The target is acylphosphatase from Rhodobacterales.

Target sequence: MQVTEEFVLEGKLGSADLSPWLLRHAGKLGLAIALRVQTDERLEMTLSGAPDLLDAMEMGCLLGPYDIWVDSVARIRSGCRNGG

Starting minibinder sequence: SPEAAIDRLKDLAKAIPGLPKETALIMVDAMQEKAKELAEKVKDPELKKQVEEVLKLLDEIKKELNQ

Here is the predicted structure of the unmutated complex.
């Protein structure tokens, strides 16, 4: 089953290495990813894929490259198609 | 903080067995890289020792995944 979630990361995110790292990690996991907003303290992105892989991506976000620290990851499932 | 980073690595390692093998290997590789950077940059000898213990744990997990 494929789902789409919004990921919101908050923390010390002011590294040029973060967005390339996230794109590479999502790519290794086979997830579709679109970066939306990035500041030194917040990053918003959309991810789509299997729920198990989204769980692994959350682990990756908490890990990240060395020079960042993620305080929290919030996940918001964007719509399911309920036959509507 | 280095203490929090070490704790996070330990917590993430506990979740690895629930992942498919190829996914788990991707995660272990990323965790090993983070732990190596911590070991090089942390100055407190006690924390360096804890990071080395995490590296041993990750090696063992990787061996189990590859059997």
């Amino acid at each position: 089953m494929q789902v789409t979630e919004e990921f919101v990361l908050e923390g010390k995110l002011g590294s040029a290495d973060l967005s390339p790292w996230l794109l590479r990690h999502a790519g290794k996991l086979g997830l579709a990813i679109a970066l939306r907003v990035q500041t030194d303290e917040r990053l918003e992105m959309t991810l789509s894929g299997a729920p198990d892989l989204l769980d692994a991506m959350e682990m990756g976000c908490l890990l990240g490259p060395y020079d960042i620290w993620v305080d929290s990851v919030a996940r918001i499932r964007s719509g399911c198609r309920n036959g509507g | 903080s280095p203490e929090a980073a070490i704790d996070r690595l330990k917590d993430l390692a506990k979740a690895i067995p629930g992942l498919p093998k190829e996914t788990a290997l991707i995660m272990v590789d990323a965790m090993q890289e983070k732990a190596k950077e911590l070991a090089e940059k942390v100055k407190d000898p006690e924390l360096k020792k804890q990071v080395e213990e995490v590296l041993k744990l990750l090696d063992e997990i990787k061996k189990e995944l590859n059997q």

All structures and outcomes described here are computed predictions rather than measurements, and real binding may differ.

## Trial 1: R8M

R8M, in the binder's first helix, was predicted to be deleterious relative to the starting design, which served as the baseline. The arginine had hydrogen-bonded to the backbone of target L62 and V70 while resting against L62 and W69. Methionine touched target L62 and L63, but lost W69 and the hydrogen bonds. Nonpolar contact was apparently a poor exchange for that polar anchoring.

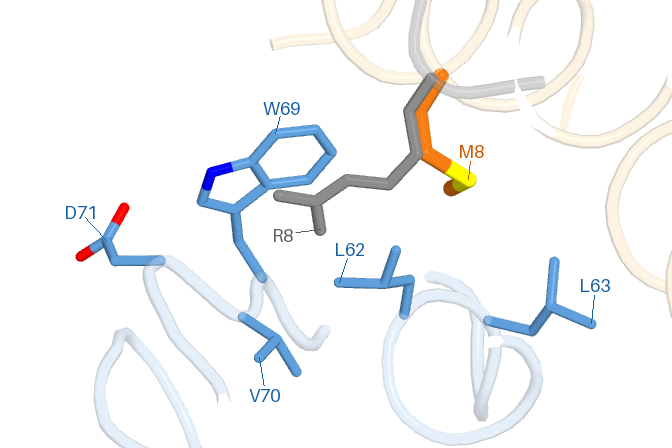
Binder mutation R8M, with the old side chain in gray, the new one in orange, and target L62, L63, W69 and V70 in blue. Throughout, dashed lines are the polar contacts of just the one model drawn; the description keeps to bonds found in a majority of the models.

## Trial 2: R8I

At the same position, R8I was predicted to be strongly deleterious. Isoleucine preserved the packing against target L62 and W69, but its side chain cannot form hydrogen bonds. Since both replacements gave up the bonds to the target backbone, arginine's long reach and hydrogen-donating tip probably mattered.

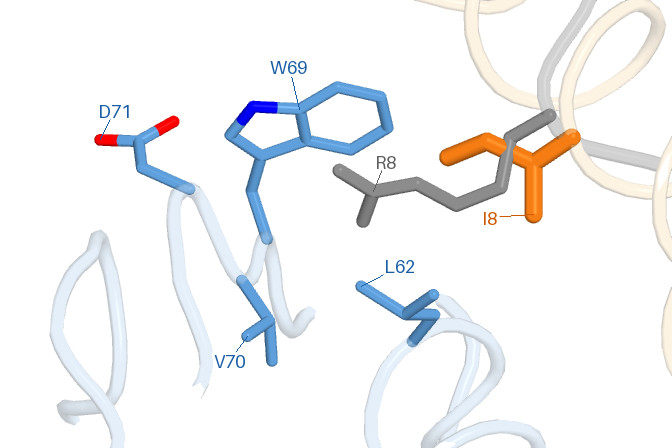
Binder mutation R8I beside target L62, W69 and V70.

## Trial 3: A5F

The first-helix mutation A5F was predicted to be harmful. Alanine had only grazed target W69, whereas phenylalanine lay against both Y66 and W69. Aromatic rings often pack well together, so these contacts do not explain the setback.

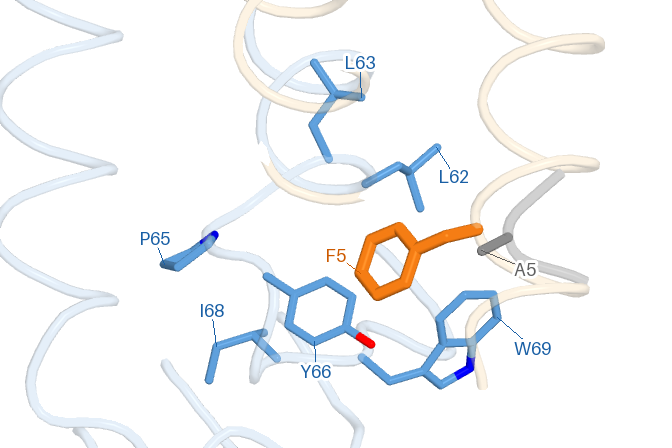
Binder mutation A5F near target Y66, I68 and W69.

## Trial 4: K34H

K34H, in the second helix, was predicted to be highly beneficial and became the baseline. Lysine had hydrogen-bonded to the backbone of target L63 and P65 and leaned on Y66. Histidine bonded to the G64 backbone instead and packed against both L63 and Y66. Its compact ring may suit this loop by combining a polar group with a flat packing surface. Elsewhere, binder M27 traded target H25 for G60, and binder L38 lost touch with target Y66.

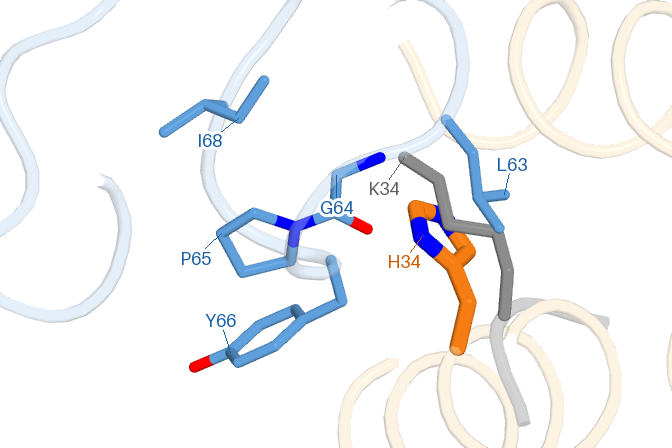
Binder mutation K34H alongside target L63, G64, P65 and Y66.

## Trial 5: L9W, A30I, H34N, E37R

Together, L9W in the first helix and A30I, H34N and E37R in the second were predicted to be very harmful. Tryptophan pressed on target L63 and isoleucine on W21 and H25, where contact had been faint. Asparagine kept the bond to target G64 without histidine's packing, and arginine lost glutamate's contact with Y66. The binder also shifted, separating its A15 from target M59 and its M27 from target G60. No single mutation could be blamed.

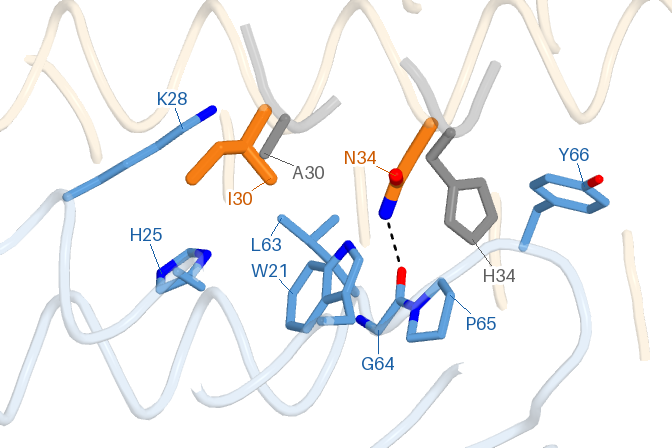
Binder mutations H34N and A30I with target W21, H25, G64 and Y66.

## Trial 6: A30I

On its own, A30I was predicted to be strongly deleterious. Alanine had just brushed target W21, H25 and L63, while isoleucine packed against W21 and H25. Binder R8 and L9 gained contact with target L63, and binder M27 moved from target G60 to A56. The bulkier, branched side chain may have changed how the helix sat, at a cost the added contacts did not repay.

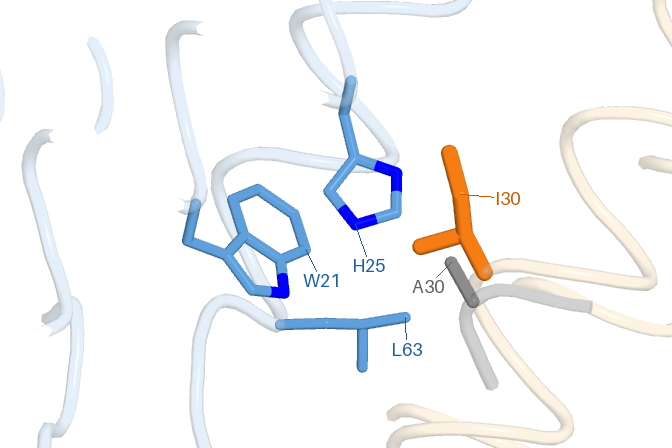
Binder mutation A30I facing target W21, H25 and L63.

## Trial 7: A4W, A15I, M27L, K41V

Combining A4W and A15I in the first helix with M27L and K41V in the second was predicted to be very harmful. Binder positions 4, 15 and 41 kept their respective target partners, W69, M59 and Y66. Leucine at 27 held target M59 but no longer reached G60, a small change that does not clearly account for so large a penalty.

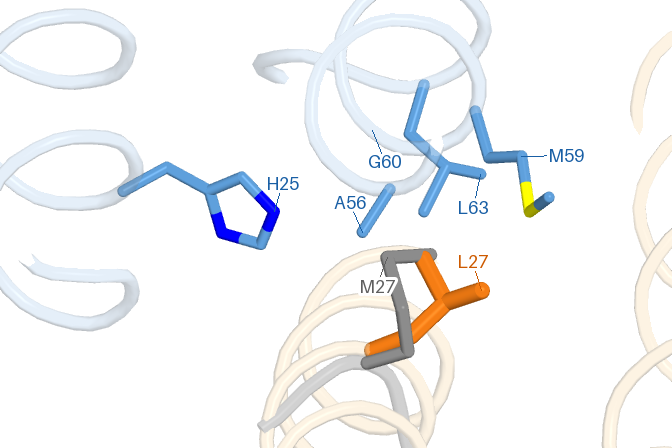
Binder mutation M27L near target A56, M59 and G60.

## Trial 8: A5P, R8H, L19E, E33R

The set A5P, R8H, L19E and E33R was predicted to be severely deleterious. The binder could not be placed reliably, leaving its new contacts unknown. Proline may have disturbed the first helix, histidine may have fallen short of the backbone that arginine reached, and glutamate put a charge where the binder's loop had met target M59. Binder E33, in the second helix, had lacked a stable partner.

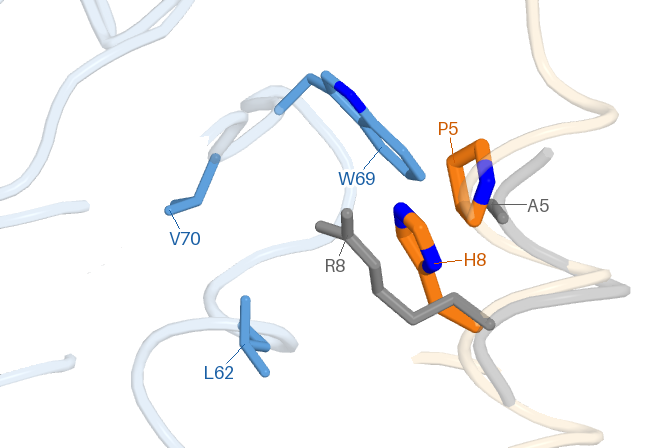
Binder mutations R8H and A5P, overlaid on the baseline pose, with target L62, W69 and V70.

## Trial 9: A4M, I26T, M31L, K41E

A harmful effect was predicted for A4M in the first helix together with I26T, M31L and K41E in the second. Binder position 4 still met target W69, position 26 met K28 and L29, and position 31 met L63. However, glutamate at 41 only skimmed target Y66, and binder M27 lost target G60. Looser packing may have contributed, though the individual effects were not separated.

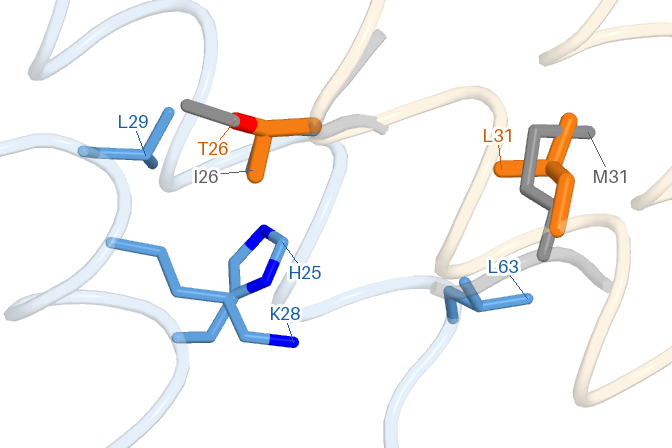
Binder mutations I26T and M31L with target K28, L29 and L63.

## Trial 10: M27L

M27L alone was predicted to be deleterious. Methionine had lain across target M59 and G60, whereas leucine reached only M59. Glycine leaves a shallow hollow on a helix surface, which a slender, flexible methionine probably fills better than a shorter, branched leucine.

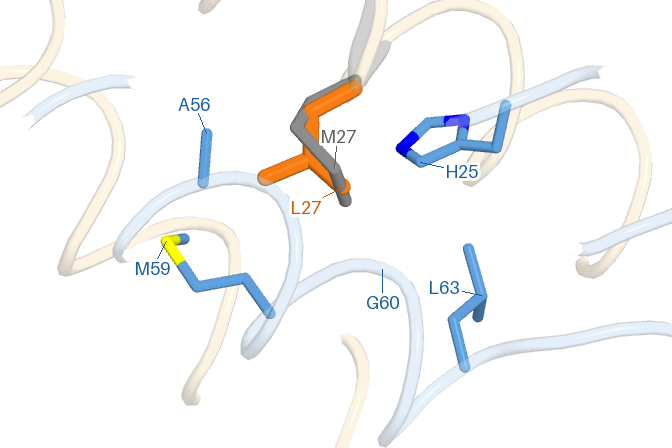
Binder mutation M27L opposite target M59, G60 and L63.

## Trial 11: I26R

For I26R, in the second helix, the prediction was strongly deleterious. Arginine retained isoleucine's packing against target K28 and L29 and added a hydrogen bond to the K28 backbone, while binder P20 gained contact with target D52. These gains leave the outcome unexplained, although a positive charge next to a target lysine could be costly.

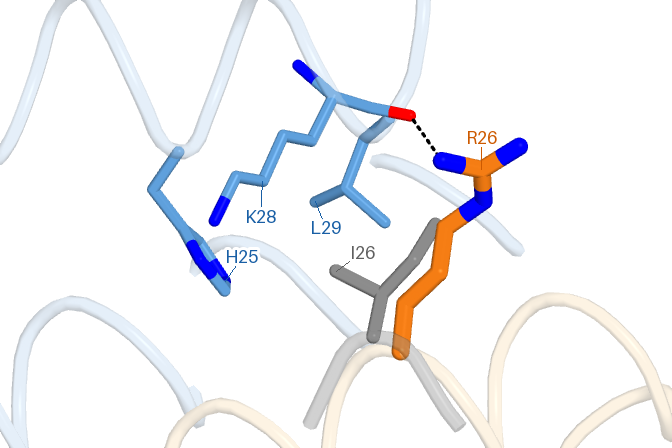
Binder mutation I26R beside target H25, K28 and L29.

## Trial 12: A5H, P20V, E22H, K41E

Together, A5H, P20V, E22H and K41E were predicted to be helpful, and all four joined K34H in the baseline. Histidine at 5 settled against target W69, which alanine had scarcely reached, and glutamate at 41 lay against target Y66 as lysine had. Binder positions 20, in the loop, and 22, in the second helix, made no lasting target contact before or after. The new ring packing is a plausible contributor, but no trial isolated it.

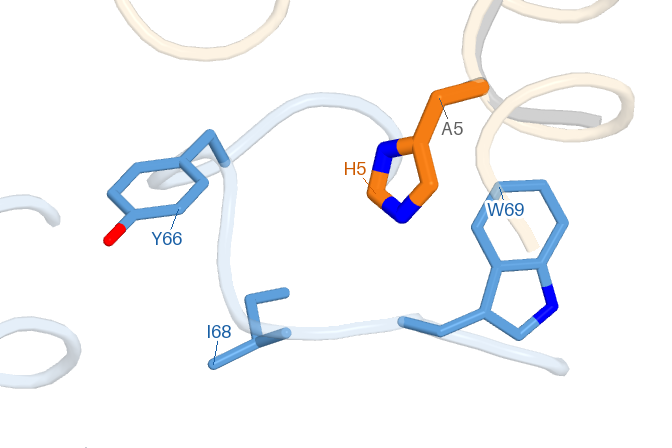
Binder mutation A5H near target Y66, I68 and W69.

## Trial 13: A4Y, R8W, I16F, M27E

Against the updated baseline, A4Y, R8W, I16F and M27E were predicted to be very harmful, and no dependable binding arrangement emerged. The first three put large rings on the first helix, at positions near target W69, L62 and M59. Losing arginine's backbone bonds was one likely cost. Another was introducing a charge where methionine had covered the nonpolar target residues M59, G60 and L63.

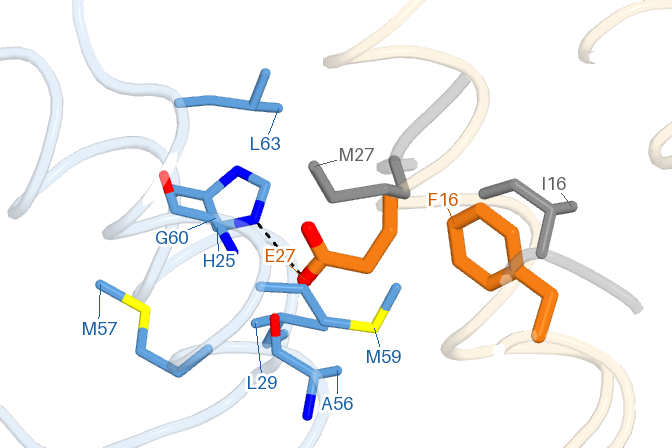
Binder mutations M27E and I16F with target A56, M59, G60 and L63.

## Trial 14: R8I

Tried on this baseline, R8I was again predicted to be strongly deleterious. Isoleucine kept contact with target L62 but lost W69 and the backbone bonds to L62 and V70. A new contact between binder L9 and target L63 did not compensate, suggesting that the design still depended on arginine.

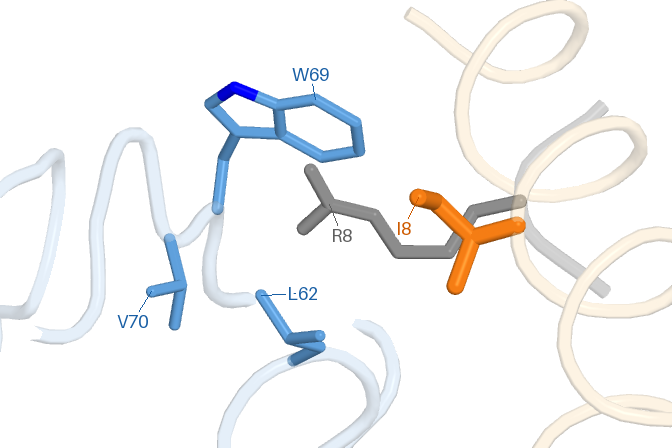
Binder mutation R8I next to target L62, W69 and V70.

## Trial 15: H5V, T23I, M27S, H34M

The combination of H5V, T23I, M27S and H34M was predicted to be highly deleterious. Valine still touched target W69, and isoleucine, early in the second helix, turned a glancing approach into packing against D52 and L53. Serine, though, only grazed target A56 and M59, and methionine at 34 kept L63 and Y66 without the bond to G64. The losses at binder positions 27 and 34 may have outweighed the added packing.

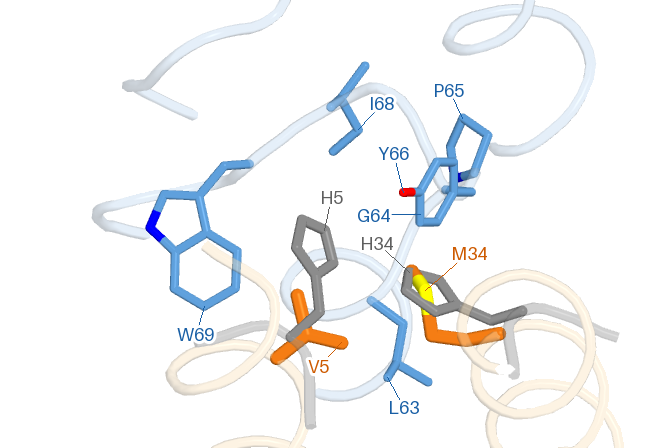
Binder mutations H34M and H5V with target L63, G64, Y66 and W69.

## Trial 16: A30W

A30W was predicted to be very harmful. Where alanine had made only light contact, tryptophan spread over target W21, H25, L29 and G60. Binder L9 gained target L63, but binder M27 lost G60. As with isoleucine, extra bulk here seemed to disrupt a neighbour's fit.

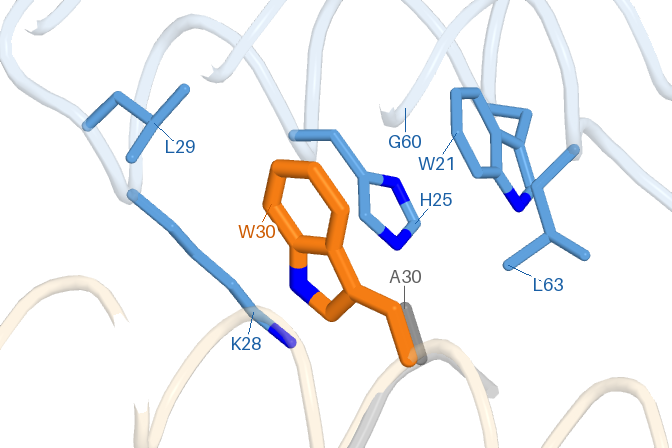
Binder mutation A30W among target W21, H25, L29 and G60.

## Trial 17: A4E, I26V, A30I, K56A

A strongly deleterious effect was predicted for A4E, I26V, A30I and K56A together. Binder position 4 kept target W69, position 26 kept K28 and L29, and position 56, in the third helix, still had no consistent partner. Isoleucine at 30 again met target W21 and H25, as binder M27 moved from G60 to A56. Binder H5 and L9 picked up target Y66 and L63, respectively. Given its effect alone, A30I was the likeliest cause.

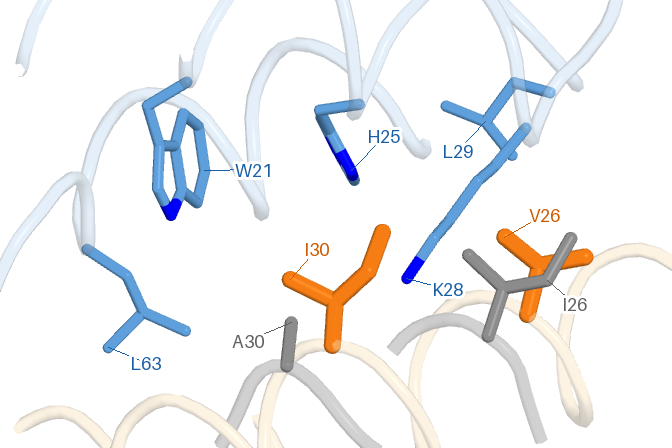
Binder mutations I26V and A30I with target W21, H25, K28 and L29.

## The resulting design

The best design carried A5H, P20V, E22H, K34H and K41E, which together were predicted to be highly beneficial relative to the start. Its interface was modelled with confidence.

Final sequence: SPEAHIDRLKDLAKAIPGLVKHTALIMVDAMQEHAKELAEEVKDPELKKQVEEVLKLLDEIKKELNQ

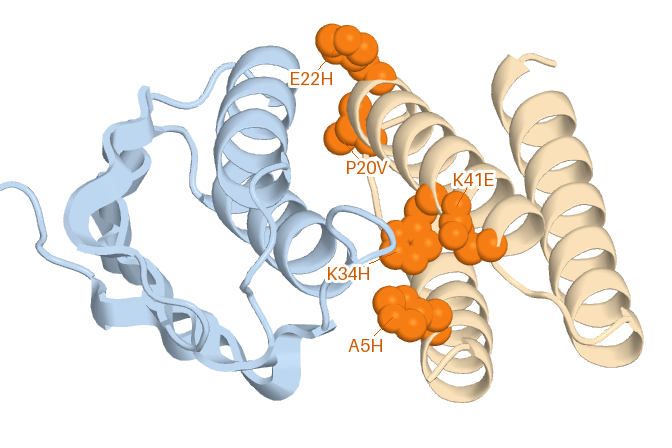
The whole final complex, with the target in pale blue, the binder in pale orange and the side chains that differ from the start as orange spheres.

On this target, the predictions favored side chains that both pack and hydrogen-bond to exposed backbone. Binder R8 did this around target L62, W69 and V70, and binder H34 around target L63, G64 and Y66.

They also favored nonpolar cover for target M59 and L63, supplied by binder L12, A15, L19, M27 and M31, with a flexible methionine at 27 reaching target G60. Nearby, the nonpolar binder I26 rested on target K28 and L29. Binder A4 and H5 met target W69, and binder E37 and E41 met target Y66, though the best side chains for these positions were less firmly established.

The predictions argued against replacing the binder's arginine at 8, shortening its methionine at 27, or introducing arginine at 26 or phenylalanine at 5. They also favored keeping a small alanine at 30, where larger side chains touched more of the target yet fared much worse.